# Designing an antibody Fv against integration host factor subunit beta

The target is integration host factor subunit beta from Candidatus Cloacimonadota, possibly a single domain of it. The binder is an antibody Fv with a heavy chain (HC) and a light chain (LC), each numbered sequentially. All structures here, and all judgments of whether binding rises, falls or holds, come from computation rather than measurement.

Target sequence: MTKADLVRVISAETGIIRKDVALAVDAFLDSVKDSMKDGKHIEIRGFGTFKLKERKSRIGRNPKTDEKVEVPARIVPTFKFSRAFKEEVNEANNDKLK

Starting design: VH: EVQLVESGGGLIQPGGSLRLSCAASGLTIRNYGMSWVRQAPGKGLEWVSVIVKLGPIYYADSVKGRFTISRDNSKNTLYLQMNSLRAEDTAVYYCARSQPDLDSWGQGTLVTVSS VL: DIQMTQSPSSLSASVGDRVTITCQASQDITNYVNWYQQKPGKAPKLLIYDASNLQTGVPSRFSGSGSGTDFTFTISSLQPEDIATYYCQQDDDFPFTFGQGTRLEIK

The two are predicted to dock like this:
């Protein structure tokens, strides 16, 4: 499932034409990116929280050359699902636990 | 399996009224957009109306003010109330699921408007 | 309203032929075009959505392409059961208008 698929579903459900839905969805995603570039956390109640997290430096391996390389410390965007969201997903998909 | 069954077509005089029904099985209509499309004998397809999942309703200009789309979710049934009927409304009327592509169709019900 | 103009209005072809039908929109509709098949005496059936996506259960000899205003529907190798009228439809903006249709016959 892609962004285009979600835009199609939203359009079909709301009656808002797809070009307008796509514009709003792209603007939302861009706003999330821009806010996180500015060092902000974003909470969406019932959905989750976009957070900045420090990753410590480590020794990695170049998968093409097998050489060890230092991976420096960095700030990365992360996402934490809300508890309600996790519970809804688990309940809706419980029949797949086989 | 999705099945859509139209009913309520027939012969009616100009200026008359008729209500079409579309009984659905294998889908829950409140979860989808639902549309009416008509086809005059020997002619092409004409989009008539849609009621989308969250409530907005749209009509073709040729039927605005005369036709009303509605649904009864407890009966899983789509309706088209047709008032002030004209000869040019003579057609086979199909109901379809709209996503917004029309991926499931009924077999149609014929409406004939003639004196 | 967005006008959808199909070409040709009818055509005859032999089994095994490549068949091409075109549809032109009166304005840019991105790729928001659907293609339907209607066999005589039957309800229409969705074949292609969003210009190029094959509906589940539709044979792979059917395909579509295009964006903007110009769209193409192709049957790569015509079969006897493909006798039908074919319609394009835009679903970019209300009302979701259909093309005039293309009647396809087998020689």
């Amino acid at each position: 499932m892609t962004k285009a698929d979600l835009v199609r579903v939203i359009s079909a459900e709301t009656g808002i034409i797809r070009k307008d839905v796509a514009l709003a969805v792209d603007a939302f995603l861009d706003s999330v990116k821009d806010s996180m570039k500015d060092g902000k956390h974003i909470e969406i109640r019932g959905f989750g929280t976009f957070k900045l997290k420090e990753r410590k430096s480590r020794i990695g391996r170049n998968p093409k050359t097998d050489e060890k390389v230092e991976v420096p410390a960095r700030i990365v965007p992360t996402f934490k699902f809300s508890r309600a969201f996790k519970e809804e997903v688990n309940e809706a998909n419980n029949d797949k636990l086989k | 399996e999705v099945q859509l069954v139209e009913s309520g077509g027939g012969l009616i005089q100009p200026g008359g009224s008729l209500r079409l029904s579309c009984a659905a099985s294998g889908l829950t209509i409140r979860n989808y957009g639902m549309s009416w499309v008509r086809q005059a004998p020997g002619k092409g397809l004409e989009w008539v109306s849609v009621i989308v999942k969250l409530g907005p309703i749209y009509y073709a200009d040729s039927v605005k003010g005369r036709f009303t789309i509605s649904r009864d979710n407890s009966k899983n049934t789509l309706y088209l109330q047709m008032n002030s009927l004209r000869a040019e409304d003579t057609a086979v009327y199909y109901c379809a699921r709209s996503q917004p592509d029309l991926d499931s169709w009924g077999q149609g019900t014929l409406v004939t408007v003639s004196s | 309203d967005i006008q959808m103009t199909q070409s040709p209005s009818s055509l005859s072809a032999s089994v095994g032929d490549r068949v091409t039908i075109t549809c032109q929109a009166s304005q840019d509709i991105t790729n928001y075009v659907n293609w339907y098949q209607q066999k005589p005496g039957k309800a229409p059936k969705l074949l292609i959505y969003d210009a190029s996506n094959l509906q589940t259960g539709v044979p792979s000899r059917f395909s579509g392409s295009g964006s903007g205003t110009d769209f193409t529907f192709t049957i790569s190798s015509l079969q006897p059961e493909d006798i039908a009228t074919y319609y394009c439809q835009q679903d970019d903006d209300f009302p979701f208008t259909f093309g005039q249709g293309t009647r396809l016959e087998i020689k």

The starting design cannot be placed on the target with confidence, so we begin without reliable contacts. Each new design is made from the best design so far and compared with it.

Design 1. Predicted affinity following LC Asp50Asn turns out lower. The mutation removes a negative charge from CDR-L2 while keeping nearly the same shape. Neither version has a dependable pose, so we cannot name a lost contact.

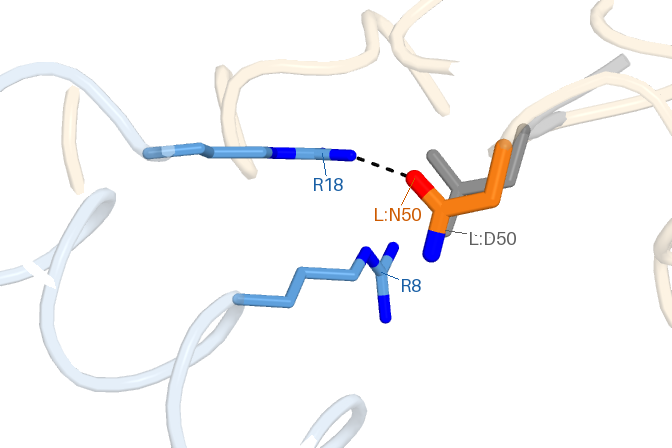
LC Asp50Asn with target Arg8 and Arg18, showing the old side chain in gray, the new one in orange and target residues in blue. Only one of the repeated predictions is pictured each time, with dashes for its possible hydrogen bonds; the text goes by what most predictions agree on, which may be fewer bonds.

Design 2. The HC Tyr58Asn/Asp101Ser plus LC Asp50Trp variant is expected to bind less tightly than the starting design. It drops a ring from CDR-H2 and an acid each from CDR-H3 and CDR-L2, adding bulk at the latter. The pose remains uncertain, and no one mutation can be blamed.

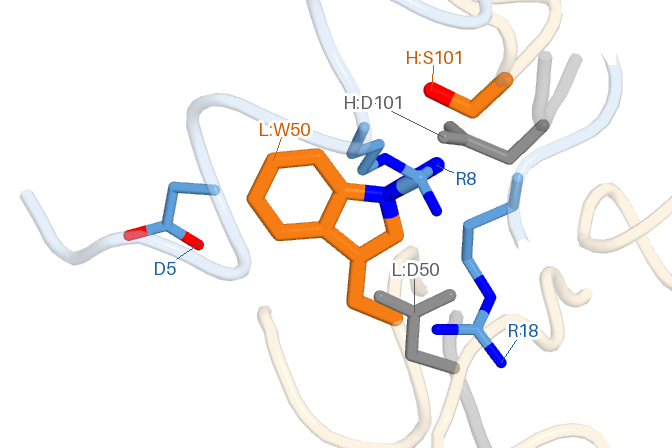
LC Asp50Trp and HC Asp101Ser with target Asp5, Arg8 and Arg18.

Design 3. After HC Val52Met and LC Tyr32Phe/Asp92Ser, the binder is predicted to hold the target more loosely. A CDR-H2 side chain grows longer, CDR-L1 loses a hydroxyl and CDR-L3 loses a charge. There are no trustworthy contacts to explain the result.

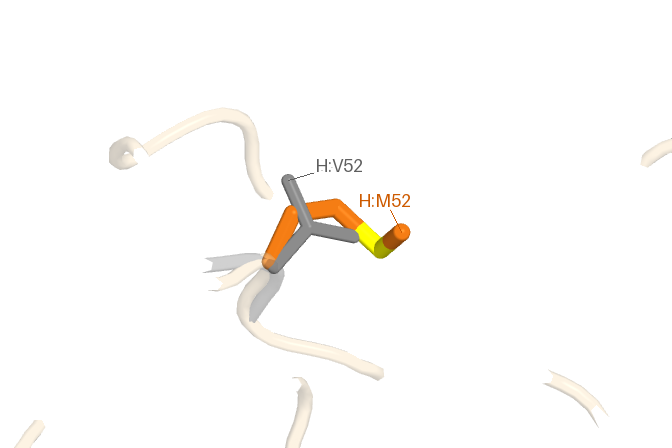
HC Val52Met, with the old binder laid onto the new pose and no target residue close enough to draw.

Design 4. With HC Val52Ser/Gln99Leu and LC Tyr49Gln in place, modelled binding is about the same. CDR-H2 gains a small polar residue, CDR-H3 gains a hydrophobic one, and the LC framework loses a ring. The placement is still unresolved, and the starting design stays.

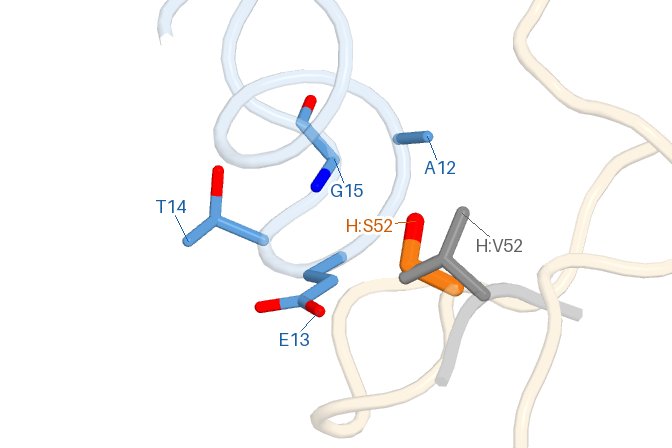
HC Val52Ser with target Ala12, Glu13, Thr14 and Gly15.

Design 5. With HC Val52Leu/Lys53Tyr/Pro56Ala, the binder is computed to hold the target less firmly. CDR-H2 gains bulk while losing a positive charge and a rigid proline. Without a settled pose, the cause remains open.

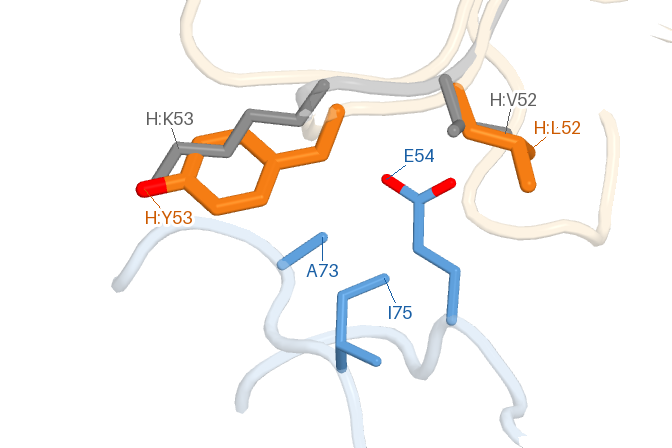
HC Lys53Tyr/Val52Leu with target Glu54, Ala73 and Ile75, the old binder laid onto the new pose.

Design 6. Set HC Lys53Thr/Leu54Glu/Asp101Tyr against the starting design, and the variant is predicted to bind more weakly. CDR-H2 becomes more negative, and CDR-H3 trades an acid for a ring. Both designs that replace HC Lys53 fare worse, but neither isolates it or yields reliable contacts.

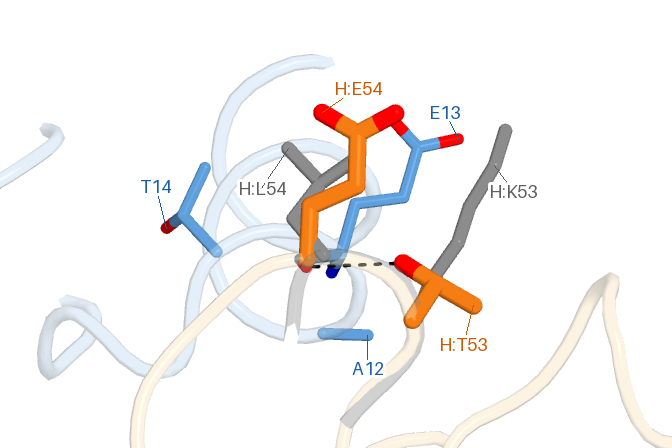
HC Leu54Glu/Lys53Thr with target Ala12, Glu13 and Thr14.

Design 7. Computed affinity following LC Asp50Gly comes out lower. The pose is again uncertain, but two single mutations now agree. Neither a similar-sized amide nor the absence of a side chain substitutes for this aspartate, which suggests that its charge matters.

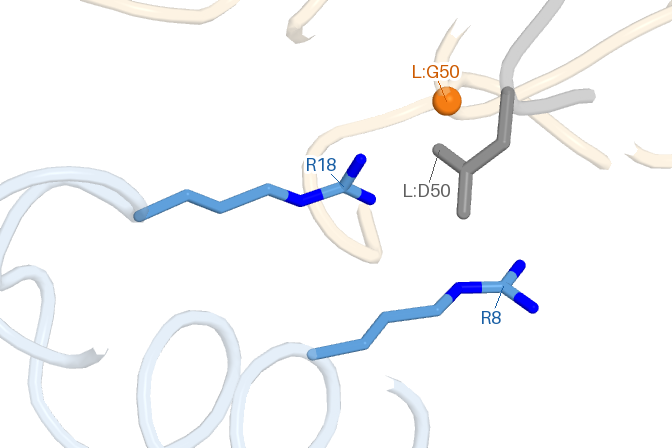
LC Asp50Gly with target Arg8 and Arg18.

Design 8. Taken alone, LC Tyr32His is expected to leave binding about as tight as before. A smaller, more polar ring seems tolerated in CDR-L1, though we cannot say what it touches. The tyrosine stays.

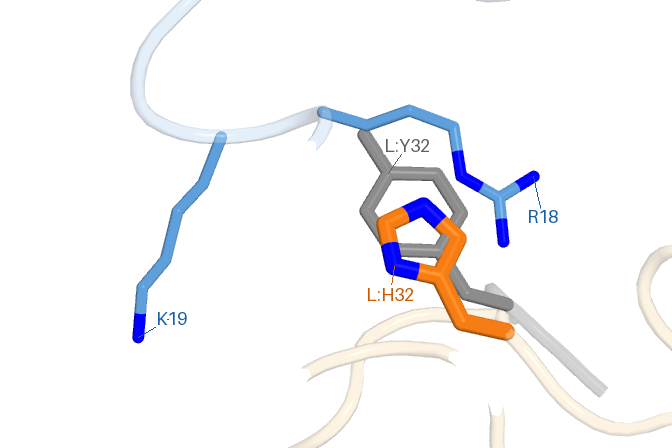
LC Tyr32His with target Arg18 and Lys19.

Design 9. After HC Leu54Pro/Pro56Ala and LC Asp91Asn, the predicted hold on the target is about unchanged. This variant does have contacts we can read. In CDR-L3, LC Asn91 hydrogen-bonds to target Arg18. HC Ala56 grazes target Thr14 and Gly15, while HC Pro54 makes no lasting contact. None of these mutations is carried forward.

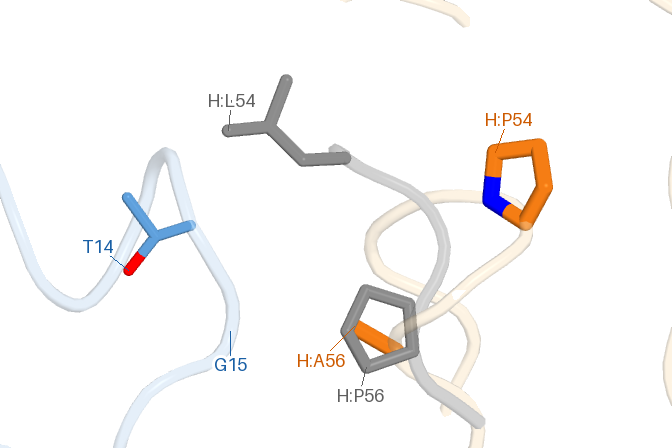
HC Leu54Pro/Pro56Ala with target Thr14 and Gly15, the old binder laid onto the new pose.

Design 10. With HC Gln99Phe/Pro100His in place, predicted binding is stronger. Where the starting design had no dependable contacts, CDR-H3 now lays two rings against the target. HC Phe99 rests on target Ser11 and Ala12, in a helix, and on Gly15 in the following loop. HC His100 packs against target Arg8, Ser11, Ala12 and Arg18, and hydrogen-bonds to Ser11. Small target side chains plausibly let flat rings lie close, although we cannot divide the credit between the two. This becomes the best design so far.

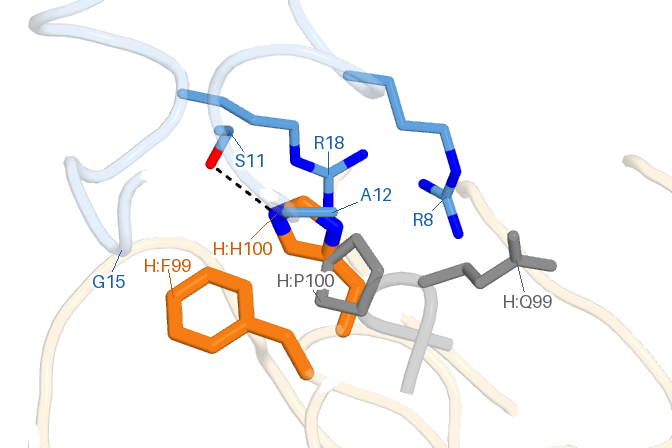
HC Pro100His/Gln99Phe with target Arg8, Ser11, Ala12, Gly15 and Arg18.

Design 11. With LC Asp92Asn, the binder is expected to grip the target less firmly. The aspartate in CDR-L3 forms a salt bridge with target Lys19, whereas the neutral asparagine only brushes target Ile17. Neighboring LC Asp93 loses its own bridge to Lys19 as well. The two acids appear to hold this lysine together, so we keep Asp92.

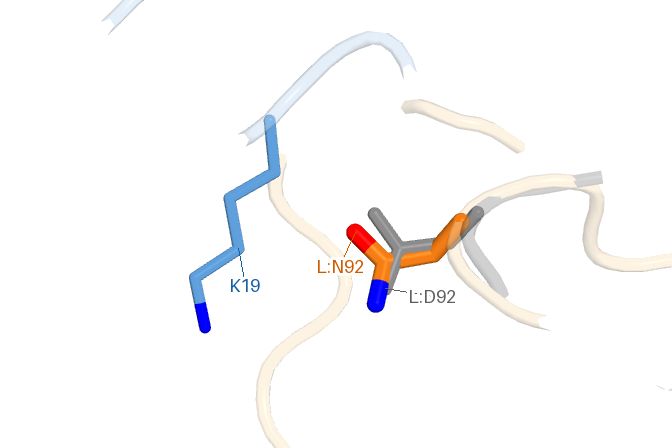
LC Asp92Asn with target Lys19.

Design 12. Set HC Val52Ala/Tyr58His/Asp101Ser against the best design so far, and the variant is predicted to bind far more tightly. HC Val52 packs on target Glu13, Thr14 and Gly15, while the smaller alanine touches these and Ala12 only lightly. HC His58 keeps the tyrosine's hydrogen bond to the backbone of target Gly15 but gives up its packing there. HC Ser101 replaces a salt bridge to target Arg8 with a hydrogen bond, and packing on target Thr14 passes from HC Leu54 to HC Pro56.

These contacts do not obviously explain so large a gain. Smaller side chains may let CDR-H2 settle better over the end of the target helix. No mutation is isolated, however, and Asp101Ser also appears in design 2, which fares worse. All three are carried forward.

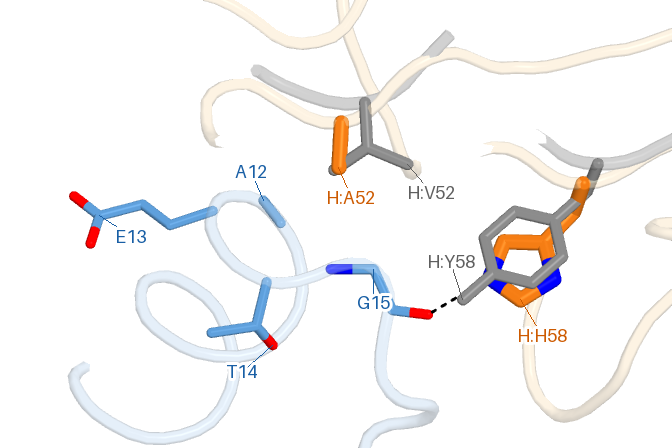
HC Val52Ala/Tyr58His with target Ala12, Glu13, Thr14 and Gly15.

Design 13. Predicted affinity following LC Val33Leu turns out essentially unchanged. Neither side chain makes sustained contact with the target, and CDR-L1 seems to accommodate the extra carbon. The valine stays.

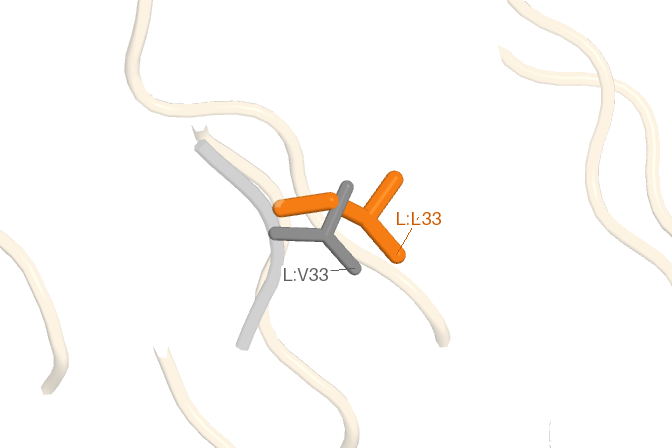
LC Val33Leu, with no target residue close enough to draw.

Design 14. Taken alone, HC Ser98Gly is expected to tighten binding. Neither residue touches the target steadily, so direct contacts do not account for this. Glycine permits more backbone conformations and may help CDR-H3 position the neighboring Phe99 and His100. This becomes the best design so far.

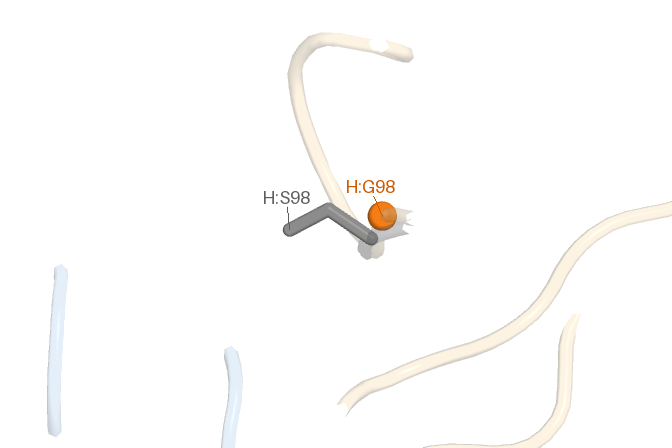
HC Ser98Gly, with no target residue close enough to draw.

Design 15. After LC Asp50His, the binder is computed to hold the target more loosely. The aspartate forms salt bridges with both target Arg8 and Arg18, whereas histidine merely packs on Arg8. HC His100 loses its packing on Arg8, HC Ser101 its hydrogen bond to Arg8, and LC Asp92 its bridge to target Lys19. New hydrogen bonds to Arg18, from HC His100 and the LC Asp91 backbone, evidently do not compensate. A need for negative charge here would also fit designs 1, 2 and 7, and the aspartate stays.

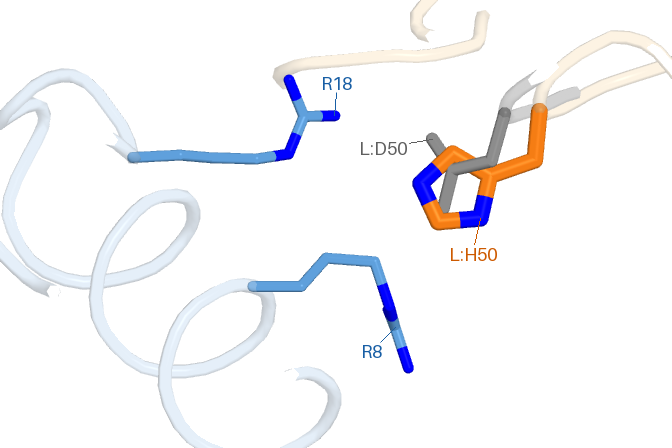
LC Asp50His with target Arg8 and Arg18.

Design 16. With HC Phe99Pro/His100Leu/Ser101Pro in place, modelled binding is far weaker. HC Pro99 packs only on target Ala12, losing the phenylalanine's reach to Ser11 and Gly15. HC Leu100 still packs on target Arg8 and Arg18 and gains a backbone hydrogen bond to Arg8, but loses the histidine's contacts with Ser11 and Ala12. HC Pro101 skims Arg8 without the serine's hydrogen bond. Elsewhere, HC Leu54 regains packing on target Thr14, and LC Asp93 loses its bridge to target Lys19. Losing both rings and stiffening the loop probably spoils its fit, though the effects cannot be separated.

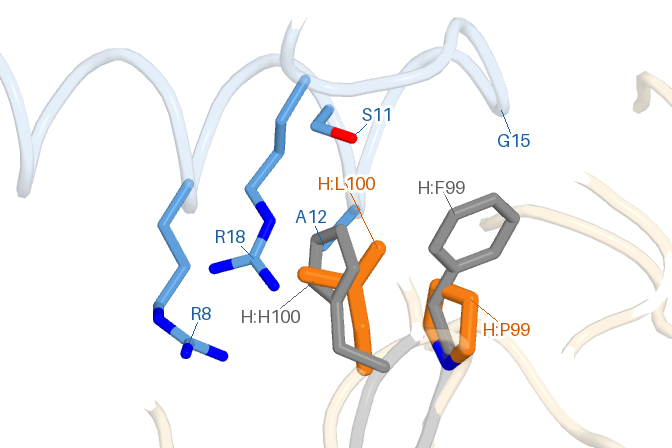
HC His100Leu/Phe99Pro with target Arg8, Ser11, Ala12, Gly15 and Arg18.

Design 14 is the best overall, carrying HC Val52Ala/Tyr58His/Ser98Gly/Gln99Phe/Pro100His/Asp101Ser and an unchanged LC. It is predicted to bind far better than the starting design, and its interface is modelled with moderate confidence.

Final design: VH: EVQLVESGGGLIQPGGSLRLSCAASGLTIRNYGMSWVRQAPGKGLEWVSVIAKLGPIHYADSVKGRFTISRDNSKNTLYLQMNSLRAEDTAVYYCARGFHSLDSWGQGTLVTVSS VL: DIQMTQSPSSLSASVGDRVTITCQASQDITNYVNWYQQKPGKAPKLLIYDASNLQTGVPSRFSGSGSGTDFTFTISSLQPEDIATYYCQQDDDFPFTFGQGTRLEIK

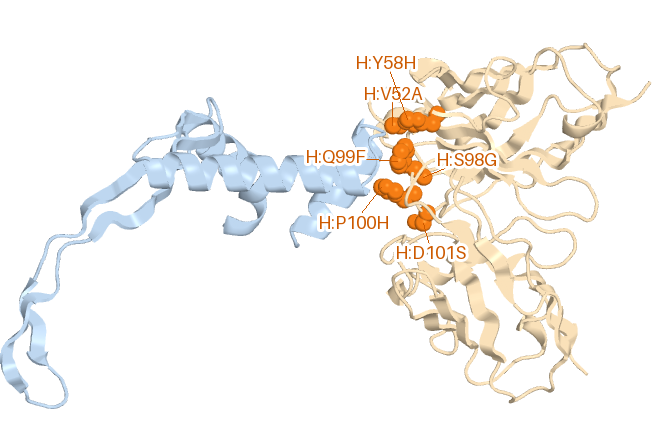
The whole final complex, with the target in pale blue, the binder in pale orange and side chains that differ from the start as orange spheres.

What does this target want from a binder? The predictions favor acids facing its basic residues: LC Asp50 for target Arg8 and Arg18, LC Asp91 for Arg18, and LC Asp92 and Asp93 for Lys19. Single mutations support Asp50 and Asp92 most directly. Beside these acids, LC Tyr32 packs on target Arg18 and LC Phe94 on target Ile17.

Over the small target residues Ser11, Ala12 and Gly15, the predictions favor rings at HC 99 and 100, the second able to hydrogen-bond. These are flanked by a flexible HC Gly98 and by HC Ser101, which bonds to target Arg8. At the end of the helix, the favored CDR-H2 has a small Ala52 and a His58 that bonds to the target Gly15 backbone. HC Lys53 forms a salt bridge with target Glu13, HC Leu54 meets the same residue through packing and a backbone hydrogen bond, and HC Pro56 covers target Thr14.

The predictions argue against neutralizing LC Asp50 or Asp92, and against rebuilding HC 99 to 101 from proline and leucine. More tentatively, since these changes appear only in combinations, they also disfavor enlarging HC 52 or replacing HC Lys53.